The target is microsomal glutathione S-transferase 2.

Target sequence: MAGNVILLAAISVLSACQQSYFAFQVGRARFKCKVIPPAVTGSLEFERVFRAQQNCVEFYPVFLITLWMAGWYFNQVFATCLGLVYIYSRHKYFWGYSEAAEKRISGFRLSLGTLGLLGVLGALGIANSFLDEYLDIHVAKQLRRYF

Starting minibinder: PSYTEQLLIGHIQQFIILVEALEEAKESGDKKLEKPLEIFIFIHAPIIFVLKLNIAFDDFFKKLYEYGLAEGGDEDDDVSDEEEEKEIADYLAQ

Computed backbone of the complex, before any changes:
């Protein structure tokens, strides 16, 4: 990796550690609640922990794709900051959901907002790169001309 | 296969497709595709790692549960399968 993507790599490693931690917590919940793999029911307490972890795993590819697109095509520092916000939002989501189903909402909303912003920044960066490279159009310069 | 195993297989298949596409781009000299393909391939590594770790933790805790019943690893609920079945039957009979 080039030196200018070190922040994205660091966030990716940190997020992998967080995902690993959540997976370990599901295993602990299985042992505590006597829910033997591959079962996913049998205790309401376990089901909340399992559902929280499952949601985090399902969104993880979306997070990594949007993080890297925003970081590579828009701005690495902004993407890294949003990545930290996302990691925080997933911490809040996992432990909120583990306590009660309704306590997941604030963490989930923050995570969706963060993903949305990462996605928009990535899409704008990709669109600008495409226009600049293939059509010789500098969108930012053209907009500045008219405003 | 479990849901997690299905996800893992899907991401491994995506990884293989991307590696093959990158090799084709390099052979044809299409430099424009090399960097995006490299990024997408790199993104799959942590995803595959996390999914494999989930499966390994399930296997580990399954084995620990089997040994823990013999070793007393779960203090208050360390009962045999036969005792659990009896307790469940007694509960349902209420």
């Amino acid at each position: 990796m080039a030196g200018n993507v070190i922040l994205l790599a660091a966030i990716s490693v940190l997020s992998a550690c967080q995902q690993s931690y959540f997976a370990f917590q599901v295993g602990r919940a299985r042992f505590k609640c006597k829910v033997i793999p591959p079962a996913v029911t049998g205790s309401l307490e376990f089901e909340r922990v399992f559902r929280a972890q499952q949601n985090c795993v399902e969104f993880y590819p979306v997070f990594l794709i949007t993080l890297w697109m925003a970081g590579w095509y828009f701005n690495q520092v902004f993407a890294t900051c949003l990545g930290l916000v996302y990691i925080y939002s997933r911490h809040k989501y996992f432990w909120g959901y583990s306590e009660a189903a309704e306590k997941r909402i604030s963490g989930f909303r923050l995570s969706l907002g963060t993903l949305g912003l990462l996605g928009v920044l990535g899409a704008l960066g990709i669109a600008n790169s495409f226009l600049d490279e293939y059509l010789d159009i500098h969108v930012a310069k053209q907009l500045r001309r008219y405003f | 296969p479990s849901y997690t195993e299905q996800l893992l297989i899907g991401h491994i298949q995506q990884f293989i497709i991307l590696v093959e596409a990158l090799e084709e781009a390099k052979e044809s000299g299409d430099k424009k595709l090399e960097k995006p393909l490299e990024i997408f391939i790199f993104i799959h590594a942590p995803i595959i790692f996390v999914l494999k770790l989930n499966i390994a933790f399930d296997d580990f805790f399954k084995k620990l549960y089997e040994y823990g019943l013999a070793e007393g690893g779960d203090e208050d609920d360390d009962v045999s399968d036969e005792e659990e079945e009896k307790e469940i039957a007694d509960y349902l009979a209420q």

Every structure and binding effect described here is computed rather than measured.

## Pro36His

Does the Pro36His variant retain less predicted affinity than the starting design? No, it retains about the same. Pro36, in the binder's second helix, only grazes the target's Tyr73, whereas histidine forms a hydrogen bond with it. The binder's Val50 and Phe61 lose some packing, which may offset the gain. Proline stays.

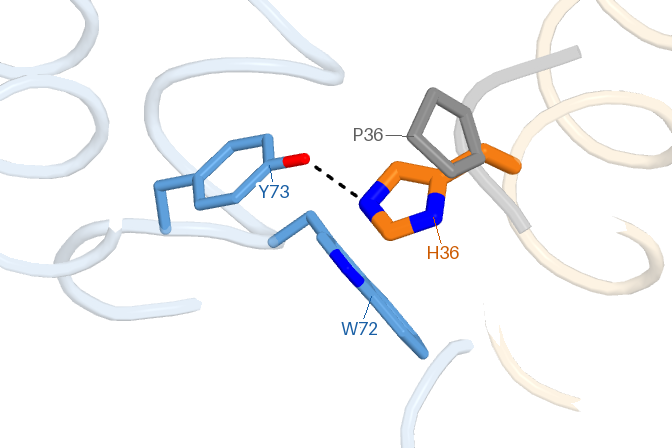
Pro36His near the target's Trp72 and Tyr73, with the old side chain in gray, the new one in orange and target residues in blue. Only one of the repeated predictions is pictured each time, with dashes for its possible hydrogen bonds; the discussion ignores those that don't recur across predictions.

## Glu84Leu

Where does Glu84Leu land relative to the starting design? Above it in predicted binding. Glu84, in the binder's third helix, has no lasting contact with the target, but leucine rests against the target's Arg28 and Phe31. A nonpolar side chain plausibly suits the aromatic ring and the arginine's carbon stem. The binder's Asp81 also gains salt bridges to the target's Arg28 and Lys32, though some contacts elsewhere fade. This becomes the best design so far.

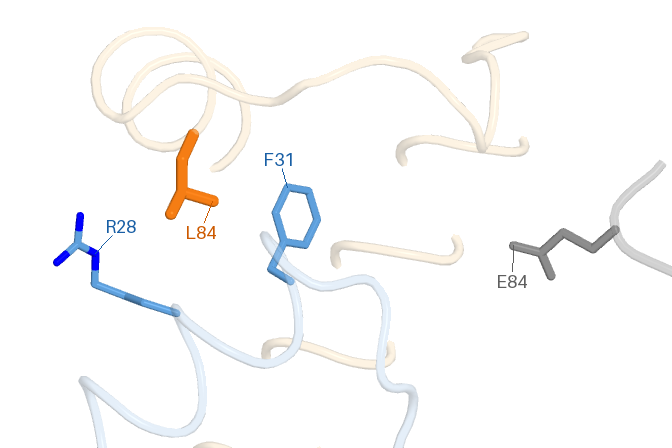
Glu84Leu beside the target's Arg28 and Phe31, with the old binder laid onto the new pose.

## Phe61Asn

Consider Phe61Asn. Does it raise, lower or preserve predicted binding? It lowers it sharply. Phe61, in the binder's second helix, lies across the target's Phe24, Gly27, Arg28 and Phe31. Glycine leaves room for a ring to come close, and small, polar asparagine probably cannot fill that space. The variant cannot be placed reliably on the target, so its contacts are unknown. Phenylalanine stays.

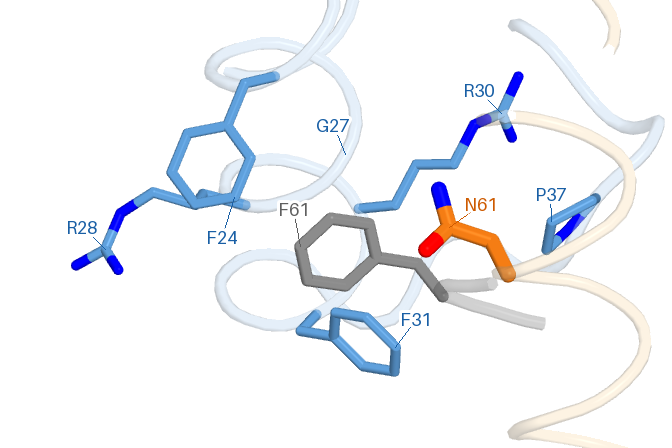
Phe61Asn with the target's Phe24, Gly27, Arg28 and Phe31.

## Gly68Tyr

What does Gly68Tyr do to the modelled interaction? It tightens it. Gly68, in the binder's second helix, has no side chain with which to reach the target. Tyrosine meets the target's Phe31, and the binder's Tyr65 regains contact with the target's Lys34. Extra aromatic packing is the likely benefit, and the edit is carried forward.

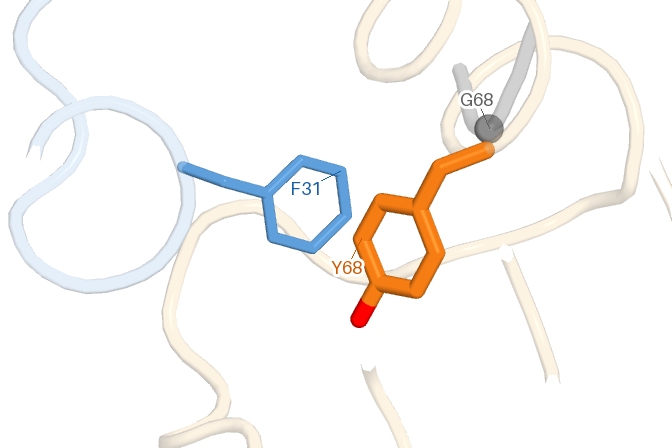
Gly68Tyr next to the target's Phe31.

## Tyr65Leu

Does Tyr65Leu leave less predicted affinity than the best design so far? No, about as much. At this second-helix position, leucine touches the same target residues as tyrosine: Phe31, Lys34 and Ile36. That suggests nonpolar bulk matters more here than the ring or its hydroxyl. Tyrosine is retained.

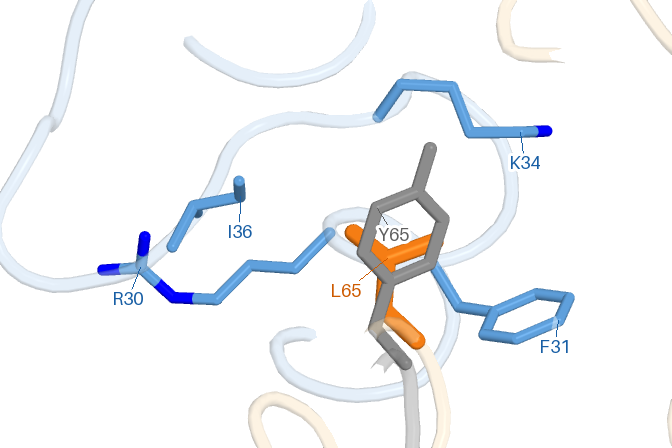
Tyr65Leu among the target's Arg30, Phe31, Lys34 and Ile36.

## Tyr65Trp

Where does Tyr65Trp land against the best design so far? It is predicted to be on par. Tryptophan keeps tyrosine's contacts with the target's Phe31 and Ile36 but leaves Lys34, which instead forms a salt bridge with the binder's Asp78. The larger ring seems to fit without adding anything, and it is not kept.

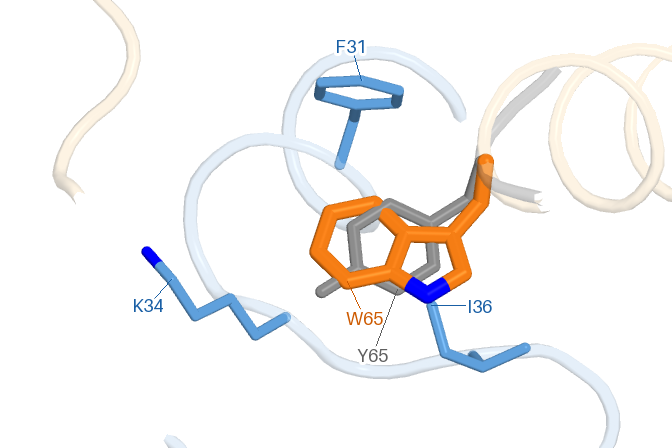
Tyr65Trp with the target's Phe31, Lys34 and Ile36.

## Ile39Tyr and Phe42Tyr

Take Ile39Tyr and Phe42Tyr together. Do they raise, lower or preserve computed binding? They preserve it. Both second-helix positions stay against the target's Trp68, and position 39 still reaches its Trp72. Contact with the target's Val5 passes from binder position 42 to 39, while the binder's Lys35 slips off Trp72. The packing looks rearranged more than improved, and neither edit is kept.

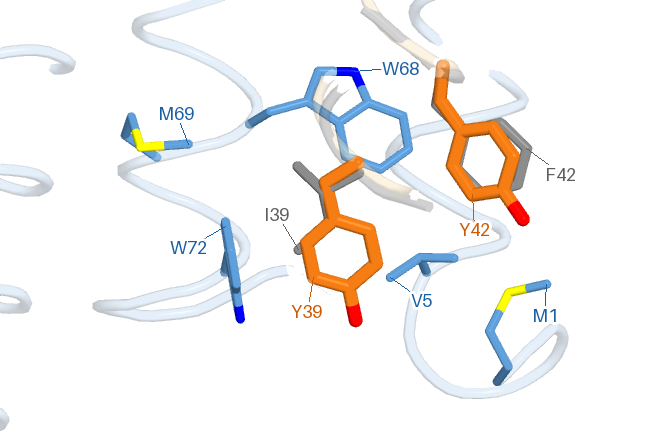
Ile39Tyr and Phe42Tyr near the target's Val5, Trp68 and Trp72.

## Lys35Ile and Ile39Tyr

What do Lys35Ile and Ile39Tyr do to the interaction? They are predicted to loosen it. In the binder's second helix, Ile35 touches the target's Trp72 as lysine did, while Tyr39 keeps the target's Trp68 but loses Trp72. That loss may contribute. Because Ile39Tyr is tolerated alongside Phe42Tyr, the cause could be Lys35Ile or the pairing, but neither edit is tested alone. Both are dropped.

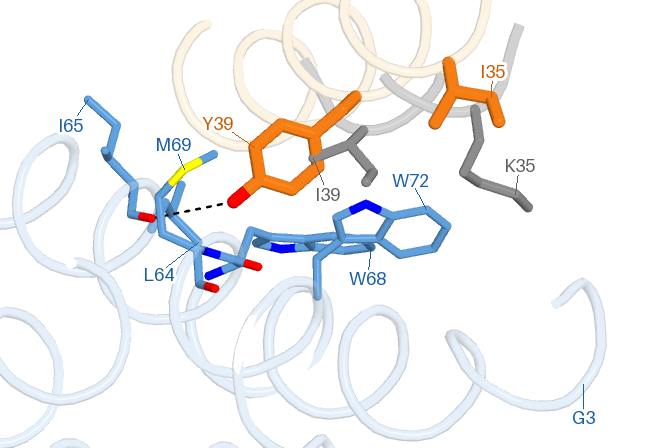
Lys35Ile and Ile39Tyr near the target's Trp68, Met69 and Trp72.

## Leu84Phe

Does the Leu84Phe variant hold less predicted affinity than the best design so far? No, it holds about the same. In the third helix, phenylalanine keeps leucine's contacts with the target's Arg28 and Phe31, and trades the target's Lys32 for its Phe24. Either nonpolar side chain appears to cover this patch adequately, so leucine remains.

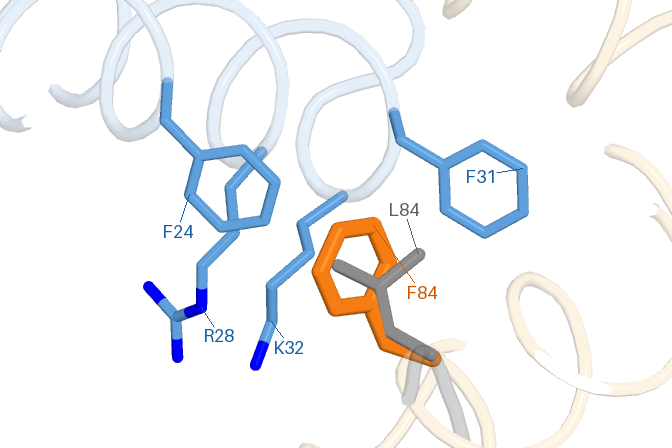
Leu84Phe with the target's Phe24, Arg28, Phe31 and Lys32.

## Phe57Leu

Where does Phe57Leu fall relative to the best design so far? Level with it in predicted binding. From the second helix, both side chains lean on the target's Ala23 and Phe24, so this nonpolar spot does not seem to need an aromatic partner. The design is left as it is.

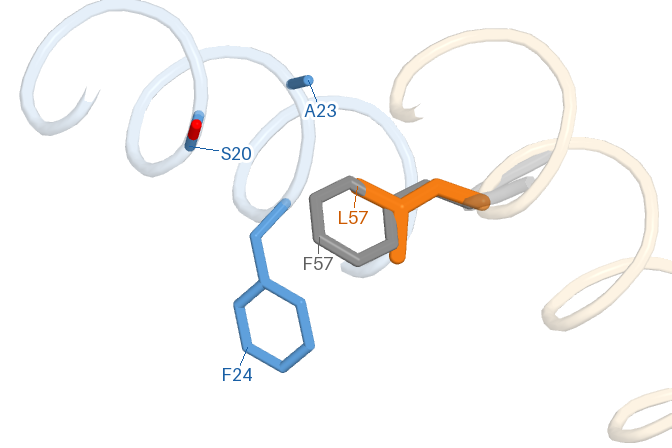
Phe57Leu beside the target's Ser20, Ala23 and Phe24.

## Lys35Asp and Leu53Val

Consider Lys35Asp with Leu53Val. Does the pair raise, lower or preserve predicted binding? It raises it. Both sit in the binder's second helix. Asp35 keeps lysine's contact with the target's Trp72 and adds its Met1, while Val53 settles against the target's Ser20, which leucine only brushed.

The binder's Glu38 and Ile39 also reach Met1, and its Lys32 forms a salt bridge with the target's Glu133. Shorter side chains may let the helix sit closer, but neither edit can be credited alone. Both are carried forward.

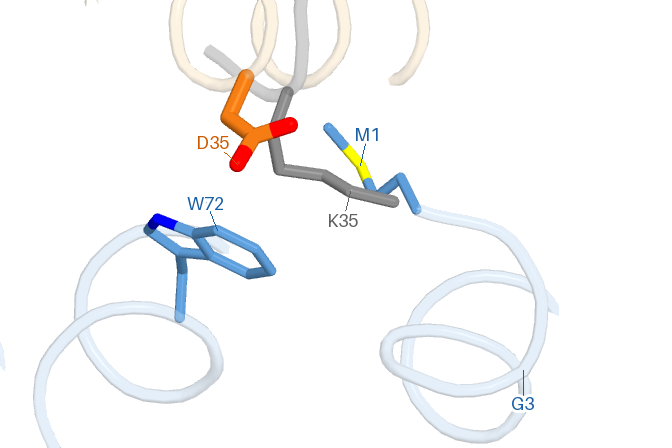
Lys35Asp near the target's Met1, Gly3 and Trp72.

## Leu64Trp

What does Leu64Trp do to the modelled interaction? It loosens it. At this second-helix position, leucine and tryptophan both touch the target's Phe31. Elsewhere, the binder's Leu84 loses the target's Lys32, and the binder's Phe49 gains the target's Ala16. The bulky ring may crowd its neighbours around Phe31, though the contacts do not clearly explain the drop. Leucine stays.

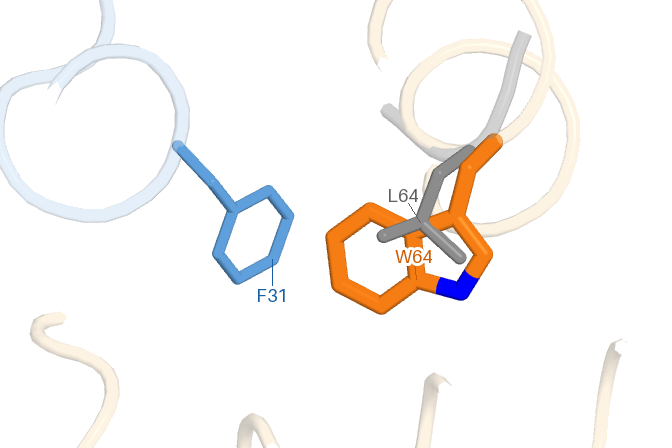
Leu64Trp next to the target's Phe31.

## Glu38Leu

Does Glu38Leu retain less computed affinity than the best design so far? No, it retains roughly the same. Glutamate and leucine both touch the target's Met1 from the second helix. Leucine is a natural partner for methionine, but a chain end is often mobile and may offer little to grip. The edit is set aside.

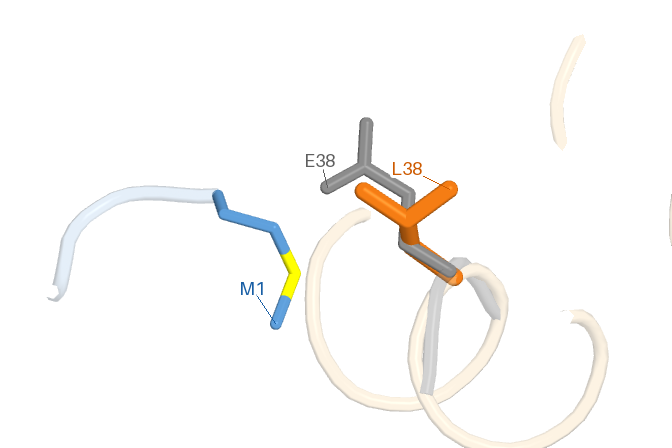
Glu38Leu beside the target's Met1.

## Asn54Ile

Where does Asn54Ile land relative to the best design so far? On par, by prediction. Asn54, in the binder's second helix, forms a hydrogen bond with the target's Gln53. Isoleucine gives that up for nonpolar contact with the target's Val57, apparently an even exchange. Asparagine stays.

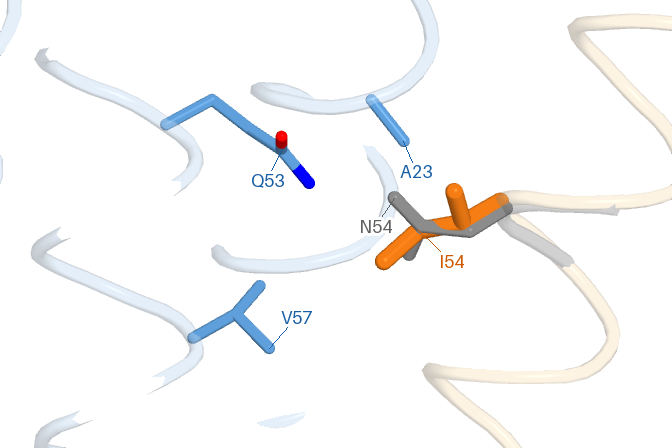
Asn54Ile with the target's Ala23, Gln53 and Val57.

## Asn54Ile and Glu87Leu

Now pair Asn54Ile with Glu87Leu. Is predicted binding raised, lowered or preserved? It is preserved. The binder's Ile54 again swaps the target's Gln53 for Val57. In the binder's third helix, Leu87 reaches the target's Phe31 where glutamate made no stable contact, but neighbouring Leu84 loses the target's Lys32. Phe31 may already be well enough covered, and neither edit is kept.

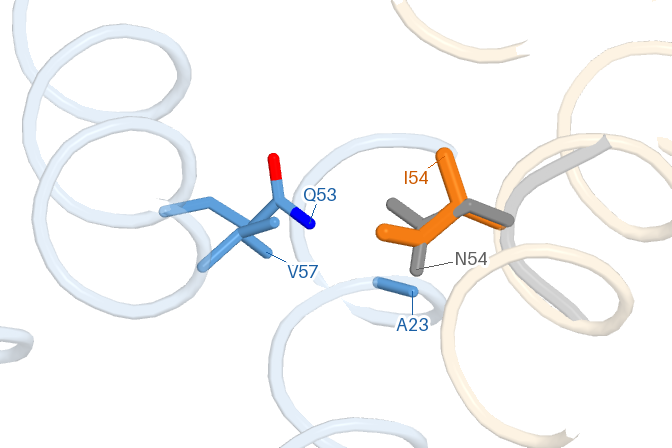
Asn54Ile in the paired variant, with the target's Ala23, Gln53 and Val57.

## What this target wants

The overall best design carries Lys35Asp, Leu53Val, Gly68Tyr and Glu84Leu. It is predicted to bind far better than the starting design, with a confidently modelled interface.

Its sequence: PSYTEQLLIGHIQQFIILVEALEEAKESGDKKLEDPLEIFIFIHAPIIFVLKVNIAFDDFFKKLYEYYLAEGGDEDDDVSDEELEKEIADYLAQ

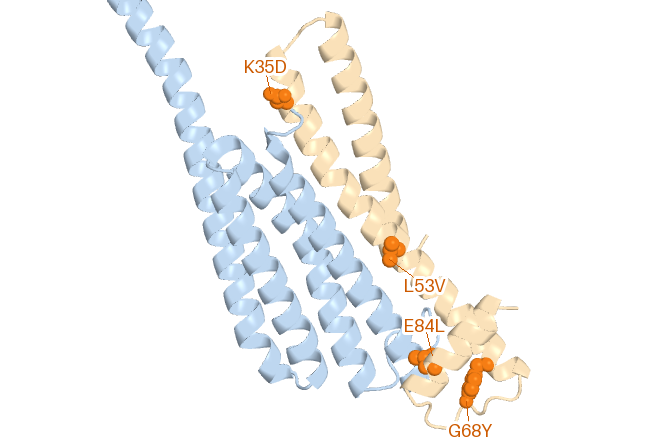
The whole final complex, with the target in pale blue, the binder in pale orange and side chains that differ from the start as orange spheres.

The predictions favor a long, mostly nonpolar face on the binder's second helix. At one end, the binder's Ile39, Phe42 and Ile43 gather around the target's Trp68. Further along, the binder's Phe61 covers the target's Phe24, Gly27 and Arg28, and appears to need a large hydrophobic side chain. The target's Phe31 is a hub for the binder's Leu64, Tyr65, Tyr68 and Leu84. Here tyrosine is favored over glycine at 68, and leucine or phenylalanine over glutamate at 84.

The shorter Asp35 and Val53 are favored as a pair on the binder. Modelled salt bridges accompany the packing, joining binder Lys32 to target Glu133, binder Asp58 to target Arg30, and binder Asp81 to target Arg28 and Lys32.

Other binder positions leave a choice: glutamate or leucine at 38, asparagine or isoleucine at 54, phenylalanine or leucine at 57, and tyrosine, leucine or tryptophan at 65. The predictions argue against a small polar residue such as asparagine at 61, tryptophan at 64, and isoleucine at 35 combined with tyrosine at 39.